# Replacements in a nanobody designed against an Acidobacteriota cupin

The target is a cupin from Acidobacteriota.

Target sequence: MKDEQNTNKPEWLESLDAVIAAPEHHKVLLENERVRVLDTRITPGASTPVHTHRWSSVLYILGMSNFVRFDADGNVVFDSRTAQGLPPAGTILWSPPLPAHFVKNVGDGEIRVISVELKD

Starting nanobody, numbered sequentially along the chain: QVQLVESGGGLVQAGGSLRLSCAASRSISSMAMMGWYRQAPGKQRELVADILGKGKPAYADSVKGRFTIARDNAKNTAYLQMNSLKPEDTAVYYCNALDISWNGETLWGQGTQVTVSS

Folding the sequences together gives this model.
Amino acid sequence: MKDEQNTNKPEWLESLDAVIAAPEHHKVLLENERVRVLDTRITPGASTPVHTHRWSSVLYILGMSNFVRFDADGNVVFDSRTAQGLPPAGTILWSPPLPAHFVKNVGDGEIRVISVELKD
Amino acid sequence: QVQLVESGGGLVQAGGSLRLSCAASRSISSMAMMGWYRQAPGKQRELVADILGKGKPAYADSVKGRFTIARDNAKNTAYLQMNSLKPEDTAVYYCNALDISWNGETLWGQGTQVTVSS
């Protein structure tokens, strides 16, 4: 439900959806009325455009590299280099919806994540 | 259209120093990140150092303590000071930048060669 009207929920603009705003980084592998499955890739030194992920998702890590996530204004939200390591390939994670952000790969390997987005 | 131009590369003896500069054609005050990557023949491009818009630097382990990255917003330039150079630092060094208002991928310079002889 959008809305309310005047709620404080962020608006999910279609133009900022991950596959619309960042099509070079989010390829659709499967989509039906219940799920959308994305193959997400960010090569070393590349960054995504600003985009959103409006649905919660199950993430399957195929490969991870150090990254910096920024909000739409360019403030650092998370820098993986300050954490105690990266999830290894085969890790499964839950992600809530993500408002407008962009990600720079600051590591030496490709970031590759399969995301199963849950449309409910 | 923003362009990045690297300079300061060259031939230097092991143990020596070089200072790389990356001049931007427009203001860098809006850039969320600037950085230096390098690529040696037959190897993949690797991050050497980057610096966030608020001046927090990060370095590859192989260069920590020897290299220093800085940005000078008044001169629209990022610098990489490279001290105690080793033959394994030989590579083409590329400047990379990420603008807050960017509508696509990052920007890359054309590269400057650094050669460290033994």

All structures and binding effects here are computed rather than measured, and may be mistaken.

## 1. D50P+L52A+A58G+N96L

In the binder's CDR2, D50 forms a salt bridge with target R81, A58 grazes that arginine, and L52 rests against target F70 and V76. In CDR3, N96 hydrogen-bonds to target K104. Modelled with the target, the mutant appears to bind far more weakly than the starting design, which is retained. It has no reliable pose. Losing two polar partners and shrinking a hydrophobic side chain could each contribute.

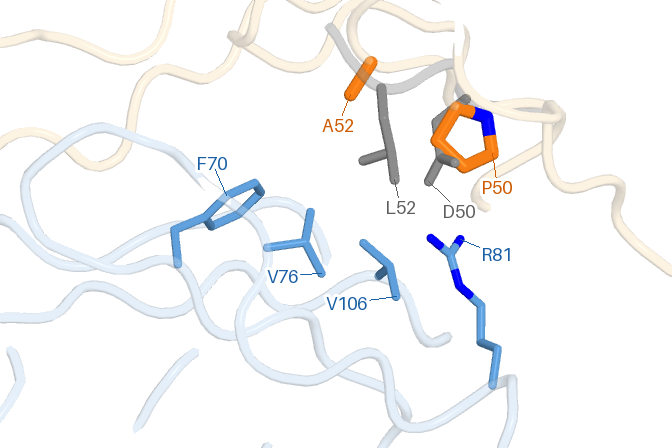
L52A and D50P overlaid on the earlier pose, with old side chains gray, new ones orange, and target F70, V76, R81 and V106 blue. In every panel, a dashed line is a polar contact in that particular model; some don't hold up in repeat predictions, and the text doesn't count them.

## 2. N103G

Binder N103, in CDR3, has no persistent target contact. Once N103G is introduced, the nanobody is predicted to bind far more weakly, and the starting design stays. The mutant cannot be placed confidently, and the contacts do not explain the loss.

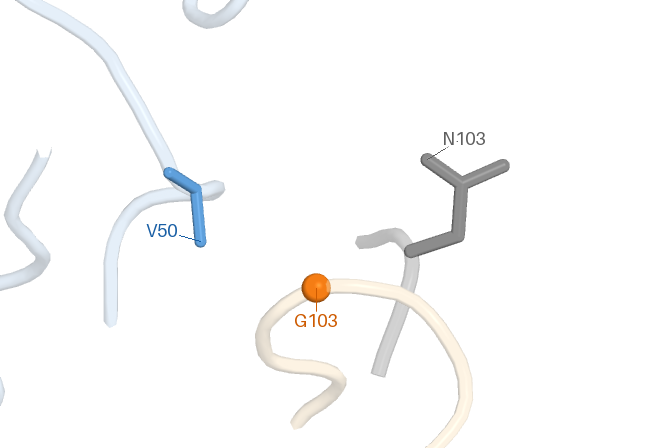
N103G overlaid on the earlier pose, near target V50.

## 3. A58P

Binder A58 only brushes target R81. For predicted binding, A58P is strongly detrimental and is dropped. No dependable pose emerges. Proline restricts the backbone and may distort CDR2, which carries the neighbouring interface residues.

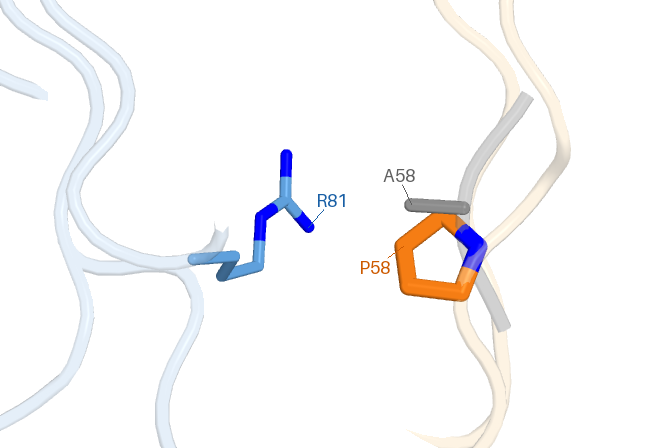
A58P beside target R81.

## 4. G104K

Binder G104, in CDR3, lightly touches target S47, T48 and P49. G104K lowers computed binding relative to the starting design, still the best design so far. Its placement is uncertain, but a long, positively charged side chain may be poorly suited to this site.

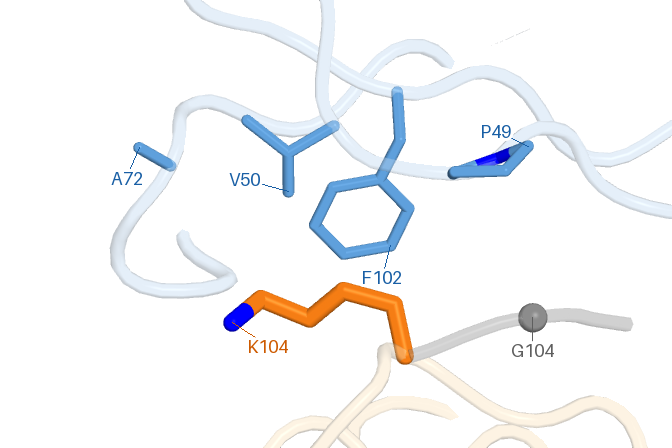
G104K overlaid on the earlier pose, with target P49, V50, A72 and F102.

## 5. T106N

Binder T106, in CDR3, lies against target K104. Predicted affinity for the T106N mutant rises sharply, making it the best design so far. N106 hydrogen-bonds to target K104 and the backbone of target G45, and contacts target S47, while binder Y37 loses its hydrogen bond to that lysine. The amide reaches farther than threonine's hydroxyl and probably helps by linking two parts of the target.

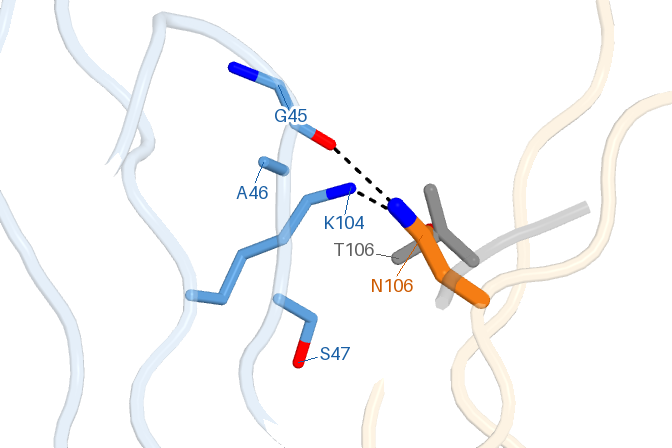
T106N with target G45, A46, S47 and K104.

## 6. G104D

In the T106N design, binder G104 skims target S47, T48 and F102. The modelled G104D mutant seems to bind about as well and is not kept. D104 contacts target V50 and hydrogen-bonds to its backbone, and binder Q44 gains a hydrogen bond to the backbone of target D108. The cost of stripping water from the carboxylate may offset these additions.

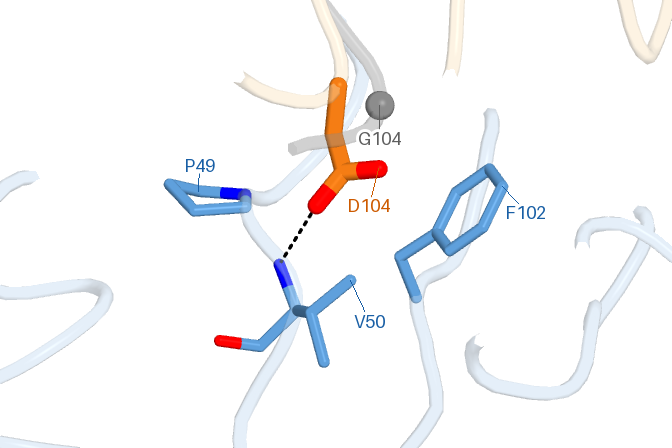
G104D with target P49, V50 and F102.

## 7. M33I

Binder M33, in CDR1, spans target V68, F70, K104 and V106. With M33I in place, the nanobody is expected to bind more weakly, so methionine stays. I33 reaches only target F70 and K104. Binder A32, L98 and N106 also lose contact with target G74, F70 and S47, respectively. The shorter, branched isoleucine apparently cannot cover this largely hydrophobic patch as flexible methionine does.

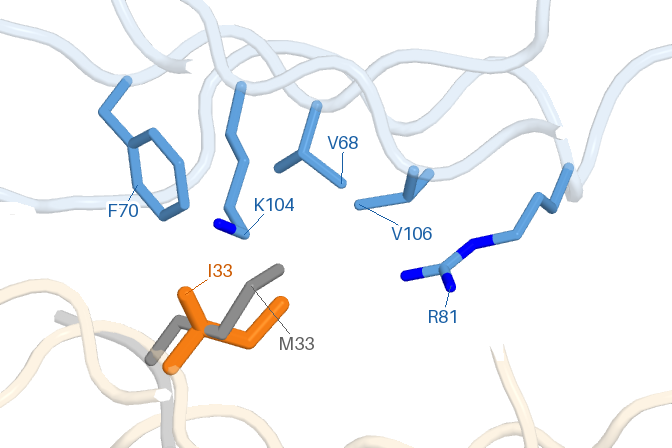
M33I with target V68, F70, R81, K104 and V106.

## 8. A32T+D50L+L98Y+N106Q

Binder A32 touches target F70 and G74, binder D50 pairs with target R81, and binder L98 meets target F70 and K104. Binder N106 engages target G45, S47 and K104. Together, the replacements are highly detrimental to predicted binding and are discarded. The pose is unresolved. Loss of the salt bridge and crowding by tyrosine are plausible causes, but cannot be separated here.

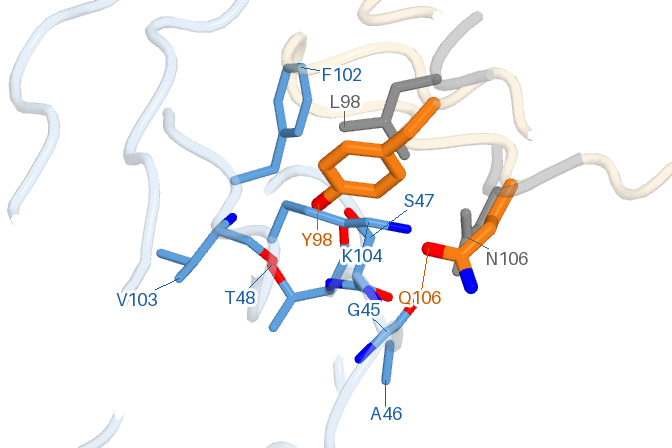
L98Y and N106Q overlaid on the earlier pose, near target G45, S47, F102 and K104.

## 9. L98F

Binder L98, in CDR3, sits against target F70 and K104. L98F takes computed binding far below that of the best design so far, and leucine is retained. No trustworthy pose is obtained. A rigid aromatic ring may be too bulky here, which would also fit the preceding mutant containing L98Y.

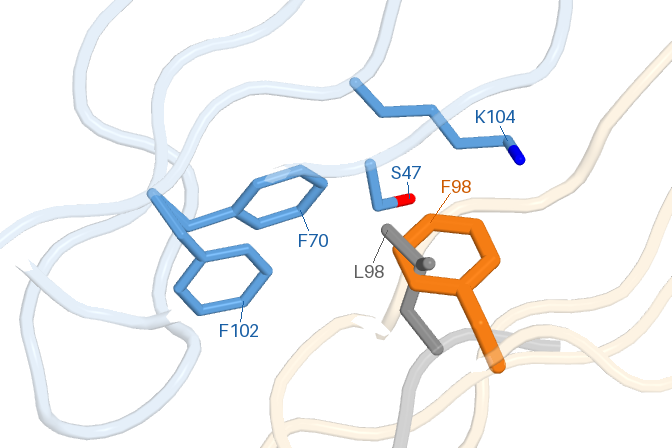
L98F with target S47, F70, F102 and K104.

## 10. G104L

Binder G104 makes only glancing contact with target S47, T48 and F102. Predicted affinity for G104L stays about the same, so glycine remains. L104 settles against target P49 and F102, while binder I100 loses contact with target G74. As with aspartate, added contact brings no clear benefit, suggesting a peripheral position.

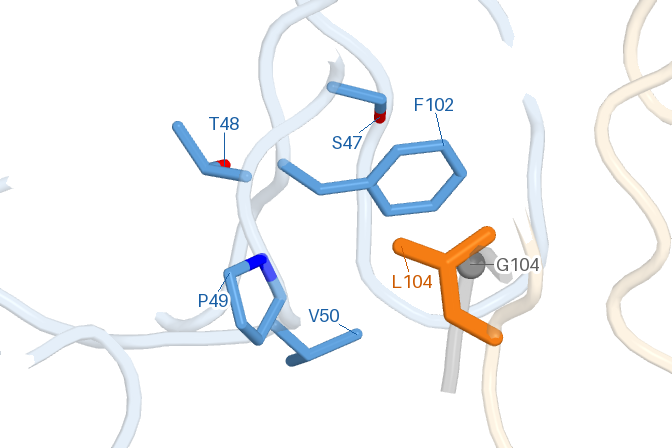
G104L with target S47, T48, P49, V50 and F102.

## 11. I100V

Binder I100, in CDR3, contacts target D73, G74 and F102. In the modelled complex, the I100V mutant appears to be a stronger binder, and it becomes the best design so far. V100 keeps target D73 and G74 but no longer reaches target F102. One carbon smaller, valine may fit more comfortably against the target loop, although the contacts alone do not explain the gain.

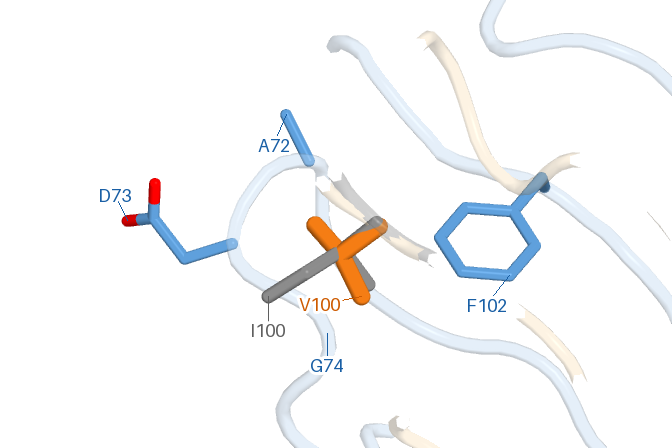
I100V with target A72, D73, G74 and F102.

## 12. A32E+L52I+N96D+N106Q

Binder A32 meets target F70 and G74, and binder L52 meets target F70 and V76. Binder N96 and N106 both hydrogen-bond to target K104, with N106 also engaging target G45 and S47. Once these replacements are introduced, predicted binding weakens, and none is kept.

D96 forms a salt bridge with target K104, while Q106 leaves that lysine and bonds to the target backbone at G45 and S47. Binder N103 and G104 also gain backbone hydrogen bonds, and E32 keeps alanine's contacts. However, I52 trades target F70 for V68, and binder M33 loses target V68 and V106. The disturbed hydrophobic packing may outweigh the polar gains.

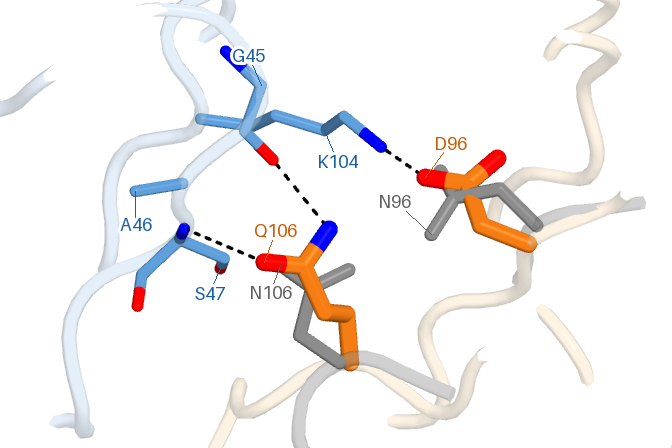
N106Q and N96D with target G45, A46, S47 and K104.

## 13. L98V

Binder L98 now touches target F70, F102 and K104. For predicted binding, L98V is essentially neutral and is not adopted. V98 exchanges target F70 for S47, and binder V100 picks up target F102. The interface seems able to adjust to a smaller aliphatic residue here more readily than to an aromatic one.

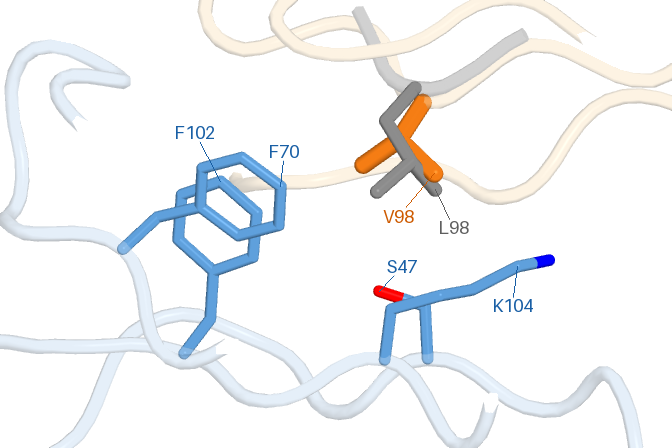
L98V with target S47, F70, F102 and K104.

## 14. S29A+A58S+W102E+N103G

Binder S29 and W102 have no lasting target contacts, binder A58 grazes target R81, and binder N103 now rests on target V50. The combination raises computed binding and becomes the best design so far.

G103 forms a backbone-to-backbone hydrogen bond with target V50. S58 still only grazes the arginine, and A29 and E102 make no steady contact. Glycine may let the backbones approach, but no single replacement can be credited. Because N103G alone is strongly unfavorable in the starting design, its effect probably depends on the surrounding sequence.

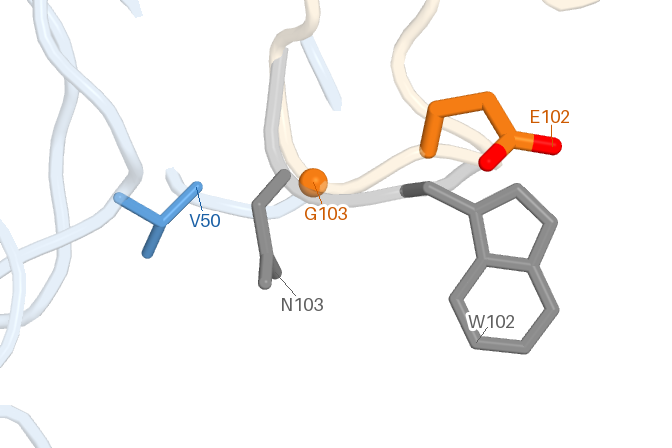
N103G and W102E with target V50.

## 15. M34V

Binder M34, in CDR1, makes no stable contact with the target. Predicted affinity for M34V is about unchanged, and methionine is kept. V34 likewise stays out of contact, but nearby packing shifts: binder M33 exchanges target V68 and F70 for K104, while binder L52 gains target V68. These shifts may roughly cancel.

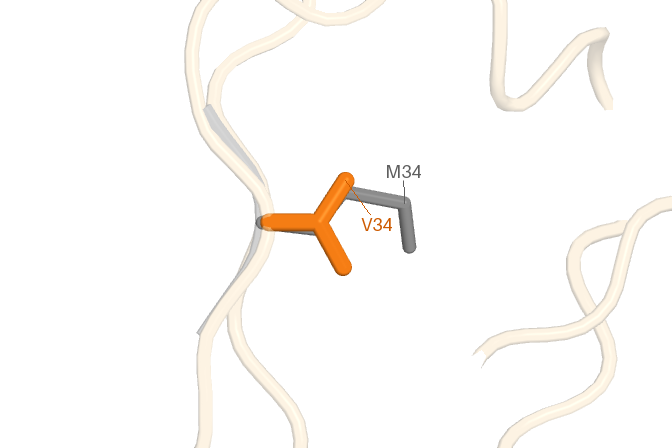
M34V, with no target residue near enough to be drawn.

## 16. A32T+M33N+L52M+G104Q

Binder A32, M33 and L52 surround target F70 and between them reach target V68, G74, V76 and V106. Binder G104 brushes target S47, T48, V50 and F102. The modelled mutant appears to be a far weaker binder and is set aside.

T32 hydrogen-bonds to the backbone of target G74, and Q104 to target S47 and the backbone of target T48. However, N33 scarcely reaches the target, M52 contacts only target V68, and binder V100 loses target D73. New hydrogen bonds apparently fail to compensate for lost hydrophobic coverage, although the individual effects are not isolated.

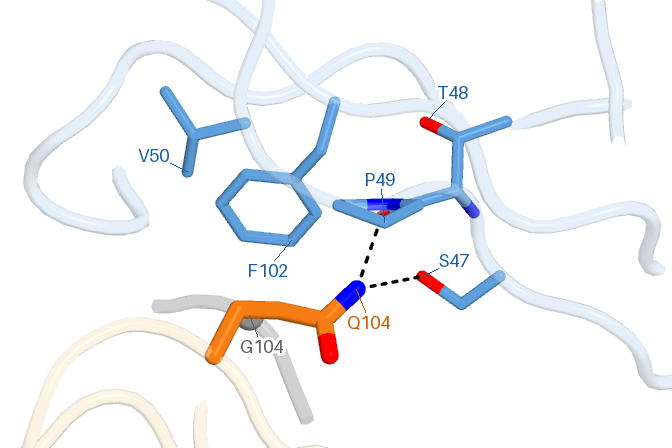
G104Q with target S47, T48, P49, V50 and F102.

## Final design and target preferences

The best design overall is S29A+A58S+I100V+W102E+N103G+T106N, combining mutants 5, 11 and 14. Its interface is confidently modelled, and it is predicted to bind far better than the starting nanobody.

Final sequence: QVQLVESGGGLVQAGGSLRLSCAASRSIASMAMMGWYRQAPGKQRELVADILGKGKPSYADSVKGRFTIARDNAKNTAYLQMNSLKPEDTAVYYCNALDVSEGGENLWGQGTQVTVSS

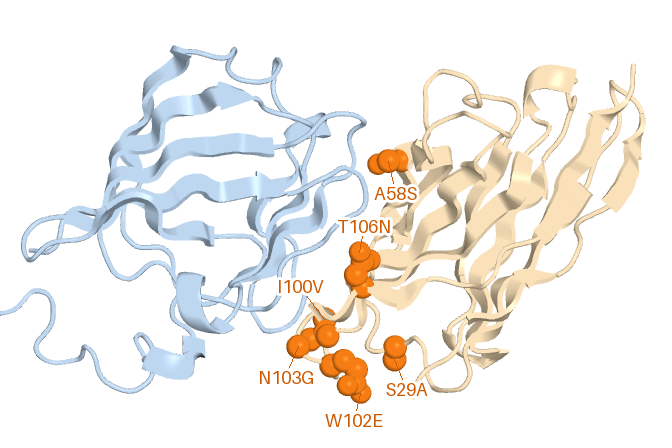
The final complex, with the target pale blue, the binder pale orange and the replaced side chains as orange spheres.

The predictions favor hydrophobic coverage of target F70 and its neighbours by binder A32, M33, L52 and L98, with flexible methionine at 33 and leucine or valine at 98. Valine is preferred to isoleucine at binder position 100. In the binder framework, Y37 and W108 rest on target G45, and L47 on target V106.

Among polar contacts, asparagine at binder position 106, linking target G45 and K104, has the clearest support. The favored design also pairs binder D50 with target R81, binder N96 with target K104, and the backbone of binder G103 with that of target V50, though these contributions are not isolated.

In the binder, the predictions disfavor aromatic bulk at 98, isoleucine at 33, proline at 58, lysine at 104, and N103G alone in the starting sequence. They also disfavor combinations that gain hydrogen bonds while giving up hydrophobic packing.